User: How does a small helical protein grip a surface made mostly of loops, where exposed backbone groups and charged side chains lie between scattered hydrophobic patches? My target is a bacterial pentapeptide repeat-containing protein, possibly just one domain of it, and the design is an 89-residue minibinder.

Target sequence: MRNDLAIKDLSCTDLHKAYLPGVDMSGADLSHSCLCYSDLAGARLAGADLSNAKMFHADLHDANLSGANLSNADFGEAHLRNADLKGANIDGANFYNADLDGVK

Starting binder: QSLEEIMLEKKKKYKKILVSLIQEDSEFYGKTKNKKEKEILKKFIQESVKLIRILAKVKDKKLLEELIELVEIFYELVESFIKEVEKNQ

In silico complex, binder last:
């Protein structure tokens, strides 16, 4: 386990309803954050840590989540149309009523 | 209080400021119908995310102090712009 005194960039952060389309958060630490109802369309999240994040009703259409850690995240009712999930860790993630049409 | 602890406290303070700007800019993005205002708010949000990520990585005290000064200038610019958006509602 890493013992790190530096801040983790976006972990435990309240970004609900934030407008973040196309934003580059590749490799970012978003663990335990709230992105519920946020606009993340086309966001670059490759390799990001979204473990335990609340993503309820987030709009992630066309987002790049390749290689992301989505473990135990809540994607309930999220819009993931055409999102790239290749190599993502989805262990324990909730996708109830999510739109997964075209997910890669 | 050690130097590292003081720097960490400053990083946390200015991260909170930048997160609040993201929230405020997003709110006004939803309110305005003006395409130019939307474009500027989107840019402010993108820059806030970049600043948070740079802030997390800075190890040098002098660089942190310069970055904080930049964040304070950016904050004043964003707040001034939001004030103008509010007047035009």
């Amino acid at each position: 386990m890493r013992n790190d005194l530096a801040i983790k960039d976006l972990s435990c952060t309240d970004l609900h309803k934030a407008y973040l389309p196309g934003v580059d958060m590749s490799g970012a630490d978003l663990s335990h954050s709230c992105l519920c109802y946020s606009d993340l369309a086309g966001a670059r999240l490759a390799g990001a840590d979204l473990s335990n994040a609340k993503m309820f009703h987030a709009d992630l259409h066309d987002a790049n989540l390749s290689g992301a850690n989505l473990s135990n995240a809540d994607f309930g009712e999220a819009h993931l149309r055409n999102a790239d999930l290749k190599g993502a860790n989805i262990d324990g993630a909730n996708f109830y009523n999510a739109d997964l049409d075209g997910v890669k | 209080q050690s130097l590292e602890e003081i720097m960490l406290e400053k990083k946390k303070k200015y991260k909170k400021i930048l997160v609040s700007l993201i929230q405020e800019d997003s709110e006004f993005y939803g309110k305005t119908k003006n395409k130019k205002e939307k474009e500027i708010l989107k840019k402010f949000i993108q820059e806030s995310v970049k600043l948070i990520r740079i802030l997390a990585k800075v190890k040098d005290k002098k660089l942190l102090e310069e970055l904080i000064e930049l964040v304070e200038i950016f904050y004043e610019l964003v707040e001034s712009f939001i004030k103008e958006v509010e007047k035009n509602q």

Advisor: It has to cover those patches while offering hydrogen bonds to the polar groups it shields from water. Every structure and outcome here is computed, not measured. In the starting model, the binder's first helix runs from target L5 and I7 to target Y19, and its second returns past target V23, M25 and D9. Each mutant is compared with the reference, the best design so far.

User: What does G30Y do in binder helix 1?

Advisor: G30 has no lasting contact with the target. Predicted binding is improved, and this mutant becomes the reference. The new ring rests against target Y19, although binder K15 loses its hydrogen bond to target T13. Tyrosine probably covers surface that glycine leaves bare, and it may also steady the helix.

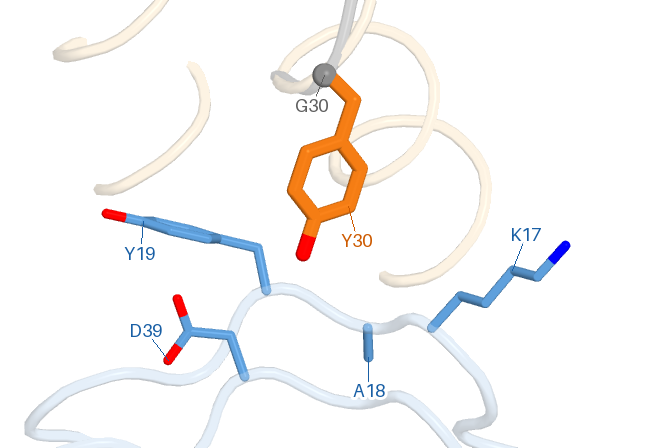
G30Y beside target K17, A18, Y19 and D39, with the old residue gray, the new side chain orange and the target blue. Throughout, dashed lines are the polar contacts of just the one model drawn; the description keeps to bonds found in a majority of the models.

User: And K15N, in the same helix?

Advisor: Binder K15 hydrogen-bonds to the backbone of target K8, D9 and S11 and leans on L10. Predicted binding is essentially unchanged, so the reference stays. Asparagine keeps only the backbone bond to D9, and binder K11 lets go of target I7. The lysine's wider network apparently contributes less than its appearance suggests.

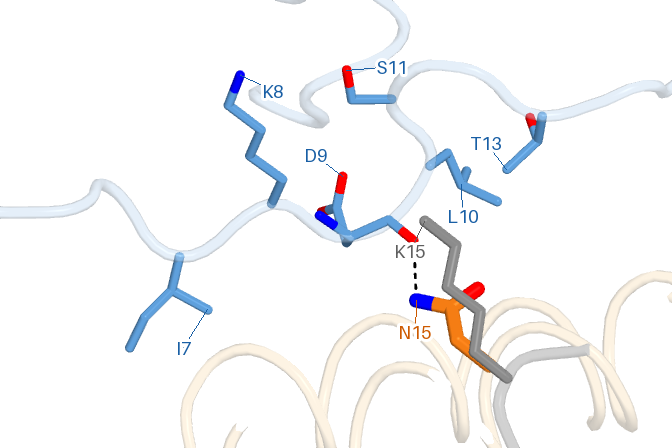
K15N beside target I7 through S11 and T13.

User: What about R53K in binder helix 2?

Advisor: R53 forms a salt bridge with target D9, hydrogen-bonds to the backbone of D24 and S26, and lies against D9, M25 and A28. The mutant is a poorer predicted binder and is set aside. Lysine only grazes this patch, which suggests that a positive charge cannot stand in for a close fit.

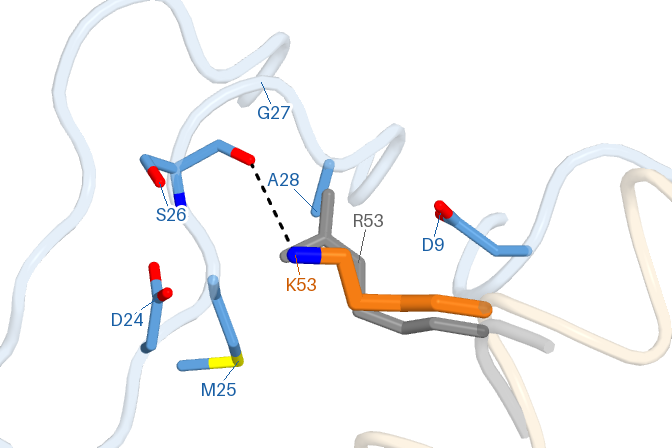
R53K near target D9 and D24 through A28.

User: How does S26T+R53L fare?

Advisor: Binder S26, in helix 1, touches target A18 and bonds to the backbone of Y19, while R53 spans target D9, M25 and A28. Predicted binding is sharply reduced, and neither mutation is kept. The model cannot place the binder reliably, so there are no new contacts to read. Either branched side chain might fit badly, but their effects cannot be separated.

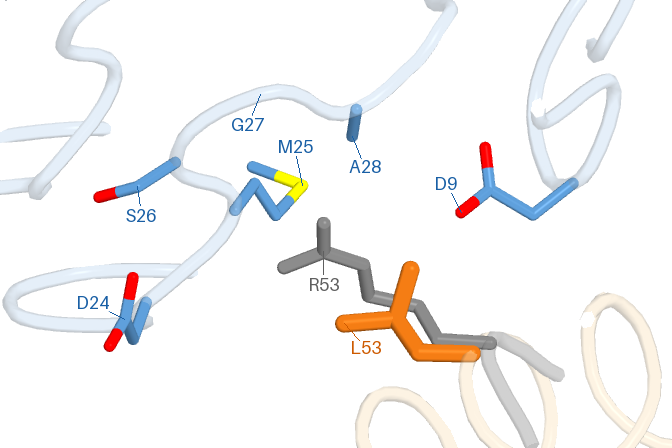
R53L near target D9 and D24 through A28.

User: What happens with Y30F+A56W?

Advisor: Binder Y30 rests on target Y19, and A56, in helix 2, sits against target I7 and D9. The pair leaves predicted binding about unchanged and is not adopted. Phenylalanine still meets Y19, and tryptophan adds target K8, while binder R53 loses its backbone bond to target D24 and other contacts shift. Both mutations seem tolerated, though a gain could be masking a loss.

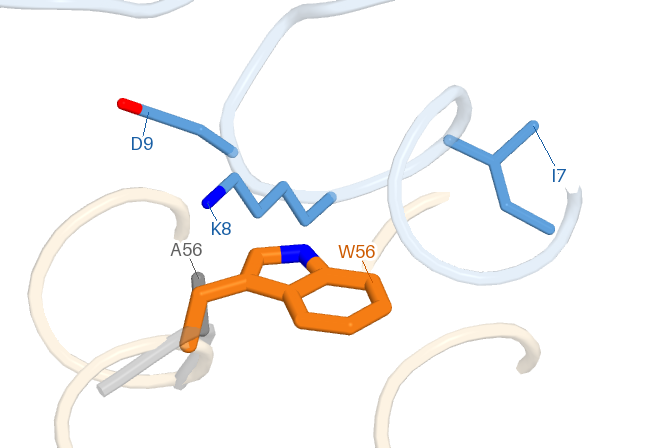
A56W beside target I7, K8 and D9.

User: And K42R+R53S, both in helix 2?

Advisor: Binder K42 lies against target Y19, and R53 links target D9 to the loop around M25. This is a far poorer predicted binder, so the reference stands. No dependable binding arrangement emerges. Serine is probably too short to span arginine's site, although K42R may share the blame.

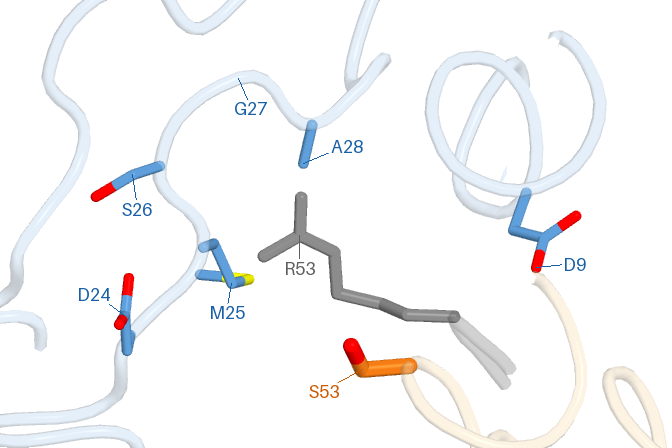
R53S near target D9 and D24 through A28.

User: What does K42T do alone?

Advisor: It replaces the binder lysine that lies against target Y19. Predicted binding is improved, and K42T joins G30Y in the reference. Threonine also touches Y19, and binder K15 regains its hydrogen bond to target T13. A shorter, less flexible neighbor may suit the ring in this setting, but the contacts do not clearly explain the gain.

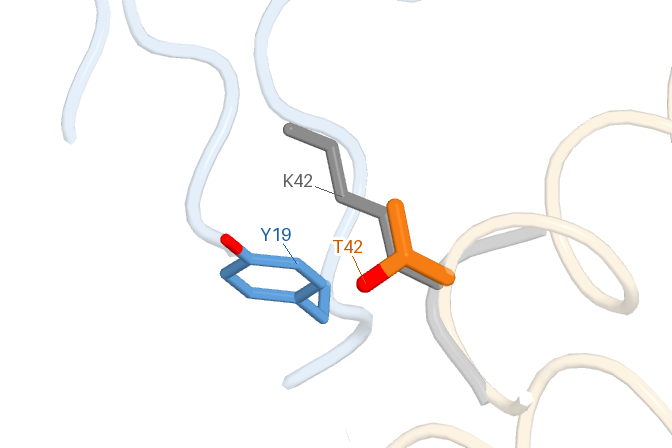
K42T next to target Y19.

User: How about R53N+A56G?

Advisor: Binder R53 holds target D9 and the M25 loop. A56 touches target I7 and D9, and in this reference its backbone also bonds to that of I7. Predicted binding is greatly reduced, and the pair is dropped. The binder's placement becomes too uncertain to interpret. Shortening both side chains plausibly removes packing, and glycine may loosen the helix.

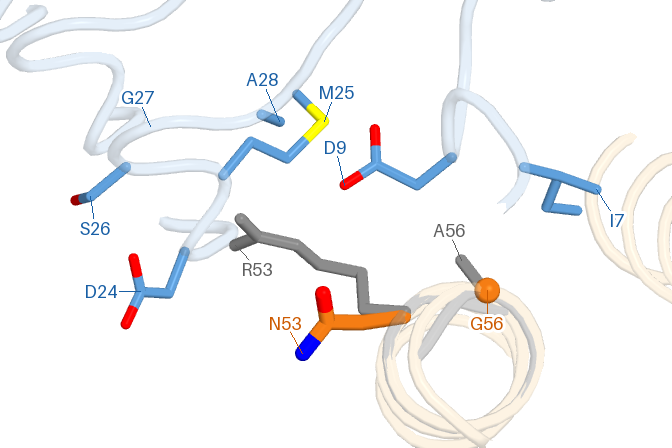
R53N+A56G laid onto the reference's pose, near target I7, D9 and D24 through A28.

User: What comes of E4M+Y30K?

Advisor: Binder E4, early in helix 1, has no consistent partner, whereas Y30 covers target Y19. The result is a poorer predicted binder, which is not retained. M4 reaches target R2 and L5, and K30 bonds to the backbone of target K17, but position 30 no longer covers Y19 and binder L8 leaves target I7. Losing the aromatic contact is a likely cost, though neither mutation is tested alone.

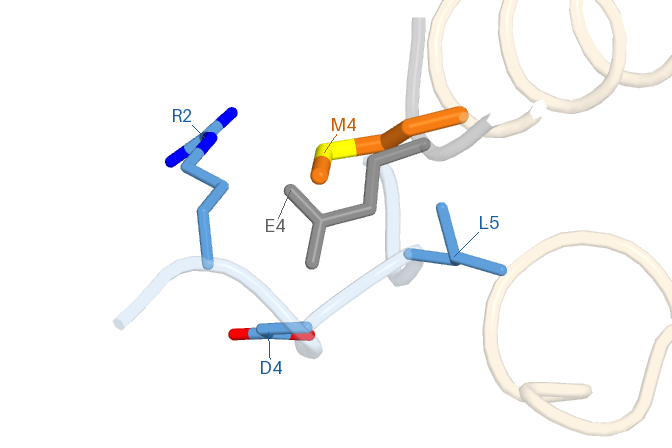
E4M near target R2, D4 and L5.

User: And Y29F+A56E?

Advisor: Binder Y29, in helix 1, both touches and hydrogen-bonds to target Y19, while A56 nestles by target I7 and D9. Predicted binding is strongly reduced, leaving the reference in place. F29 keeps the packing without the bond, E56 finds no stable contact, and binder K15 loses its bonds to target D9, S11 and T13. Repulsion between glutamate and D9 is a plausible cause, though the missing hydroxyl could contribute.

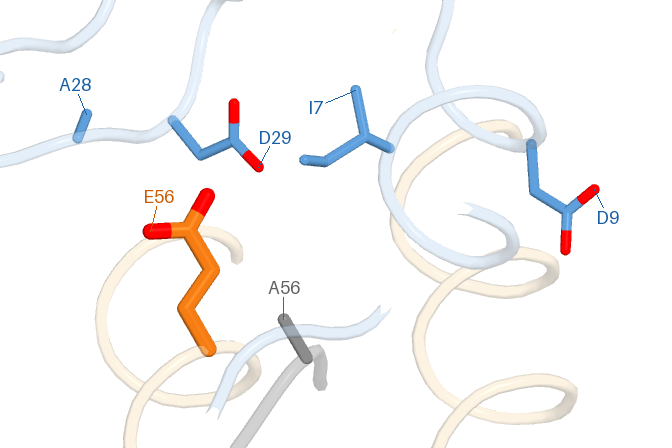
A56E with target I7, D9, A28 and D29.

User: What about K59L, in the binder loop after helix 2?

Advisor: K59 only brushes target L5. Predicted binding is effectively unchanged, so lysine stays. Leucine settles against L5, but binder L8 loses contact with target I7, and one hydrophobic contact may simply be traded for another.

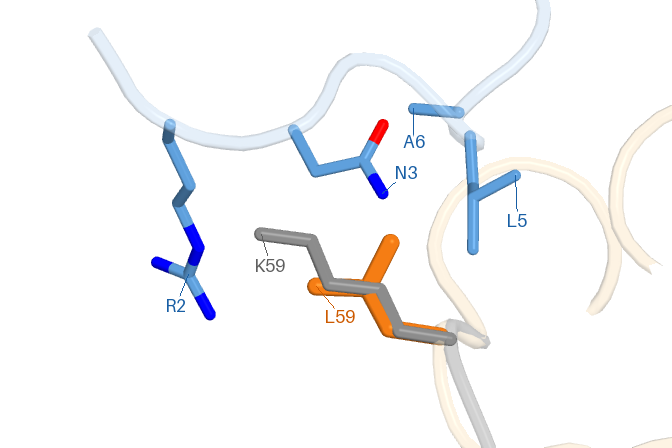
K59L near target R2, N3, L5 and A6.

User: How does Y29V+E79K compare?

Advisor: Binder Y29 contacts target Y19 through packing and a hydrogen bond, and E79, in helix 3, has no regular target partner. This is a better predicted binder, and both mutations enter the reference. V29 still touches Y19, while K79 stays off the target. Binder Y30 gains bonds to the backbone of target K17 and A18, and binder V49 reaches target M25. The smaller valine may let its neighbors settle closer, but the charge reversal could also help.

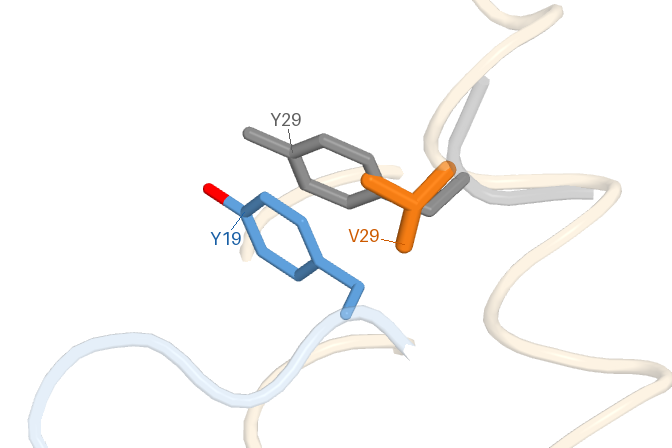
Y29V next to target Y19.

User: What does R53M do?

Advisor: Binder R53 still has its salt bridge to target D9, its backbone bonds to D24 and S26, and its packing around M25. With methionine, predicted binding is roughly unchanged, and the reference keeps arginine. The polar bonds disappear, yet M53 lies against D9, M25 and A28. Given the result with lysine, a long side chain that fits snugly seems to matter more here than charge.

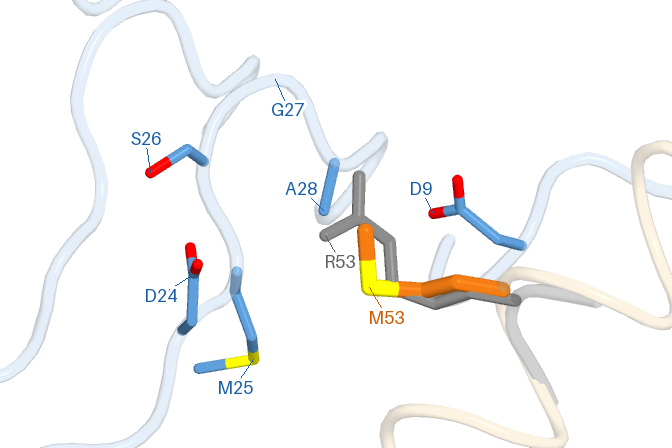
R53M near target D9 and D24 through A28.

User: And E4K+K15R?

Advisor: In this reference, binder E4 touches target L5. K15 lies along target I7 and T13, bonding to T13 and the backbone of D9 and S11. Predicted binding is reduced, so neither is carried forward. K4 loses L5, R15 bonds to the backbone of K8, D9 and S11 but only leans on T13, and binder Y30 loses its bond to target A18. These small losses may add up, and either mutation could be responsible.

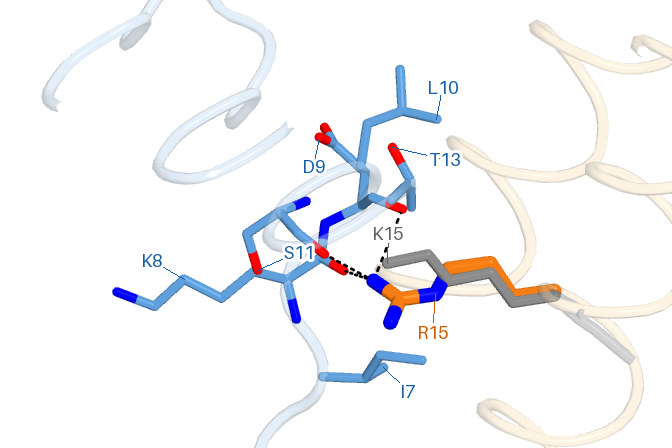
K15R beside target I7 through S11 and T13.

User: What happens with I52Y in helix 2?

Advisor: Binder I52 sits against target L10. The mutant is a much poorer predicted binder and is discarded. Tyrosine makes no persistent contact, and binder K15 loses its bonds to target D9, S11 and T13. The larger ring probably cannot fit where isoleucine does, forcing the binder to shift.

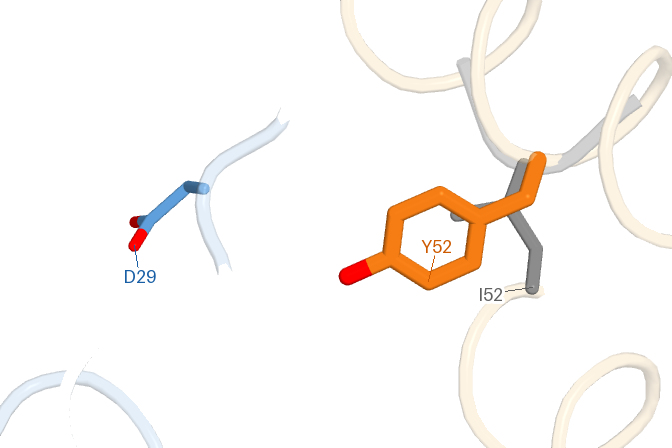
I52Y with target D29, the reference binder laid onto the mutant's pose.

User: How about T42I+A56E?

Advisor: Binder T42 touches target Y19, and A56 touches target I7 and D9. Predicted binding is markedly reduced, and the reference holds. I42 keeps Y19 and E56 lies against target K8 and D9, but binder L8 and K11 both lose target I7, and K15 loses its bond to target T13. Two different pairs containing A56E now fare badly, which points to an acid beside D9 as the problem without isolating it.

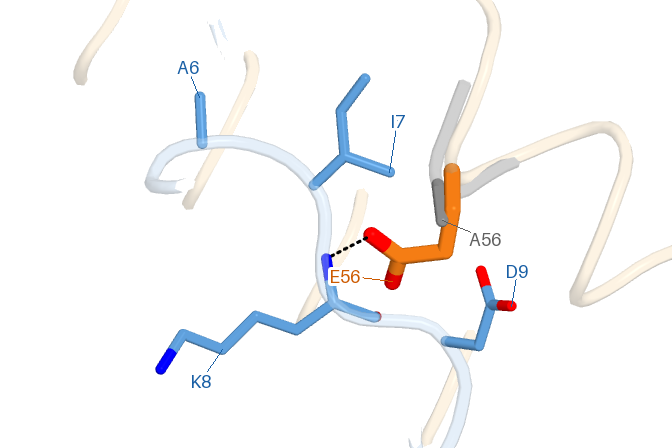
A56E beside target A6 through D9.

User: What does Q46H+R53M give?

Advisor: Binder Q46, in helix 2, scarcely reaches target P21, while R53 engages target D9 and the M25 loop. Predicted binding is improved, making this the reference. H46 bonds to the backbone of P21 and covers target G22 and V23. M53 keeps the packing on D9, M25 and A28, though binder Y30 loses its bond to target A18. Since R53M alone makes little difference, histidine probably supplies the gain.

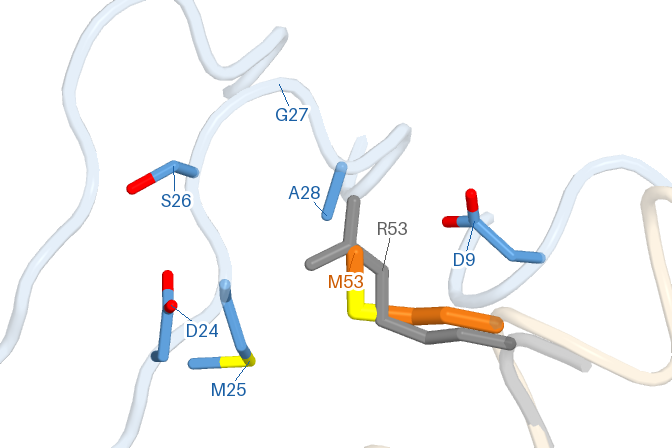
R53M, from Q46H+R53M, near target D9 and D24 through A28.

User: And T42K, restoring the original residue?

Advisor: Binder T42 rests against target Y19. Predicted binding is practically unchanged, so threonine remains. Lysine touches both Y19 and target P21. Threonine's earlier advantage apparently depends on the surrounding residues, several of which now differ.

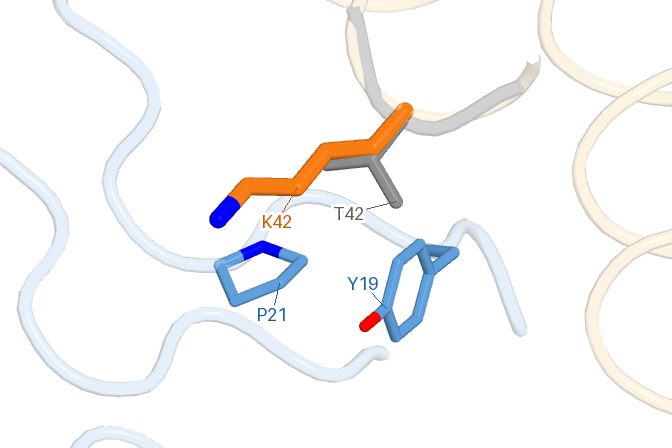
T42K beside target Y19 and P21.

User: Which design is best overall?

Advisor: The one carrying Y29V+G30Y+K42T+Q46H+R53M+E79K. It is a far better predicted binder than the start, and its interface is modelled with confidence.

Final binder: QSLEEIMLEKKKKYKKILVSLIQEDSEFVYKTKNKKEKEILTKFIHESVKLIMILAKVKDKKLLEELIELVEIFYELVKSFIKEVEKNQ

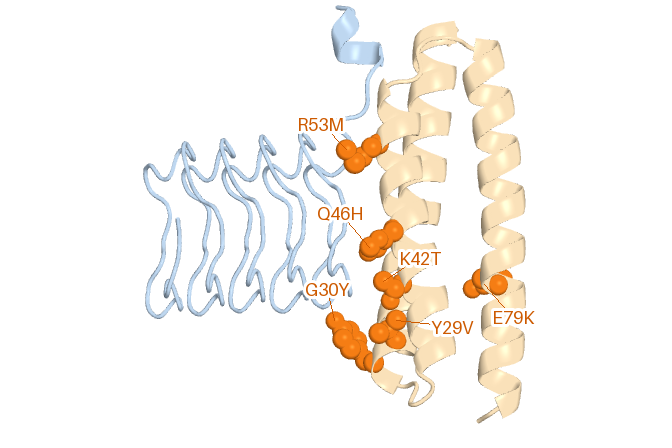
The final complex, with the target pale blue, the binder pale orange and the side chains that differ from the start as orange spheres.

User: So what does this target want from a binder?

Advisor: The predictions favor surrounding target Y19, with an aromatic ring at binder position 30 and packing from S26, V29, T42 and I45. Valine's benefit is not separated from that of E79K, and position 42 also accepts lysine in the final setting.

Along helix 2, they favor histidine at 46 to bond with the target backbone, compact hydrophobic residues at 49 and 52, and a long, well-packed methionine or arginine at 53. Alanine suits position 56, where tryptophan also seems tolerated. On helix 1, L8 and K11 cover target I7, while position 15 donates hydrogen bonds to the target backbone, as either lysine or asparagine can.

The predictions disfavor tyrosine at 52 and lysine at 53. On the weaker evidence of paired mutations, they also argue against glutamate at 56, lysine at 30, and leucine, serine or asparagine at 53.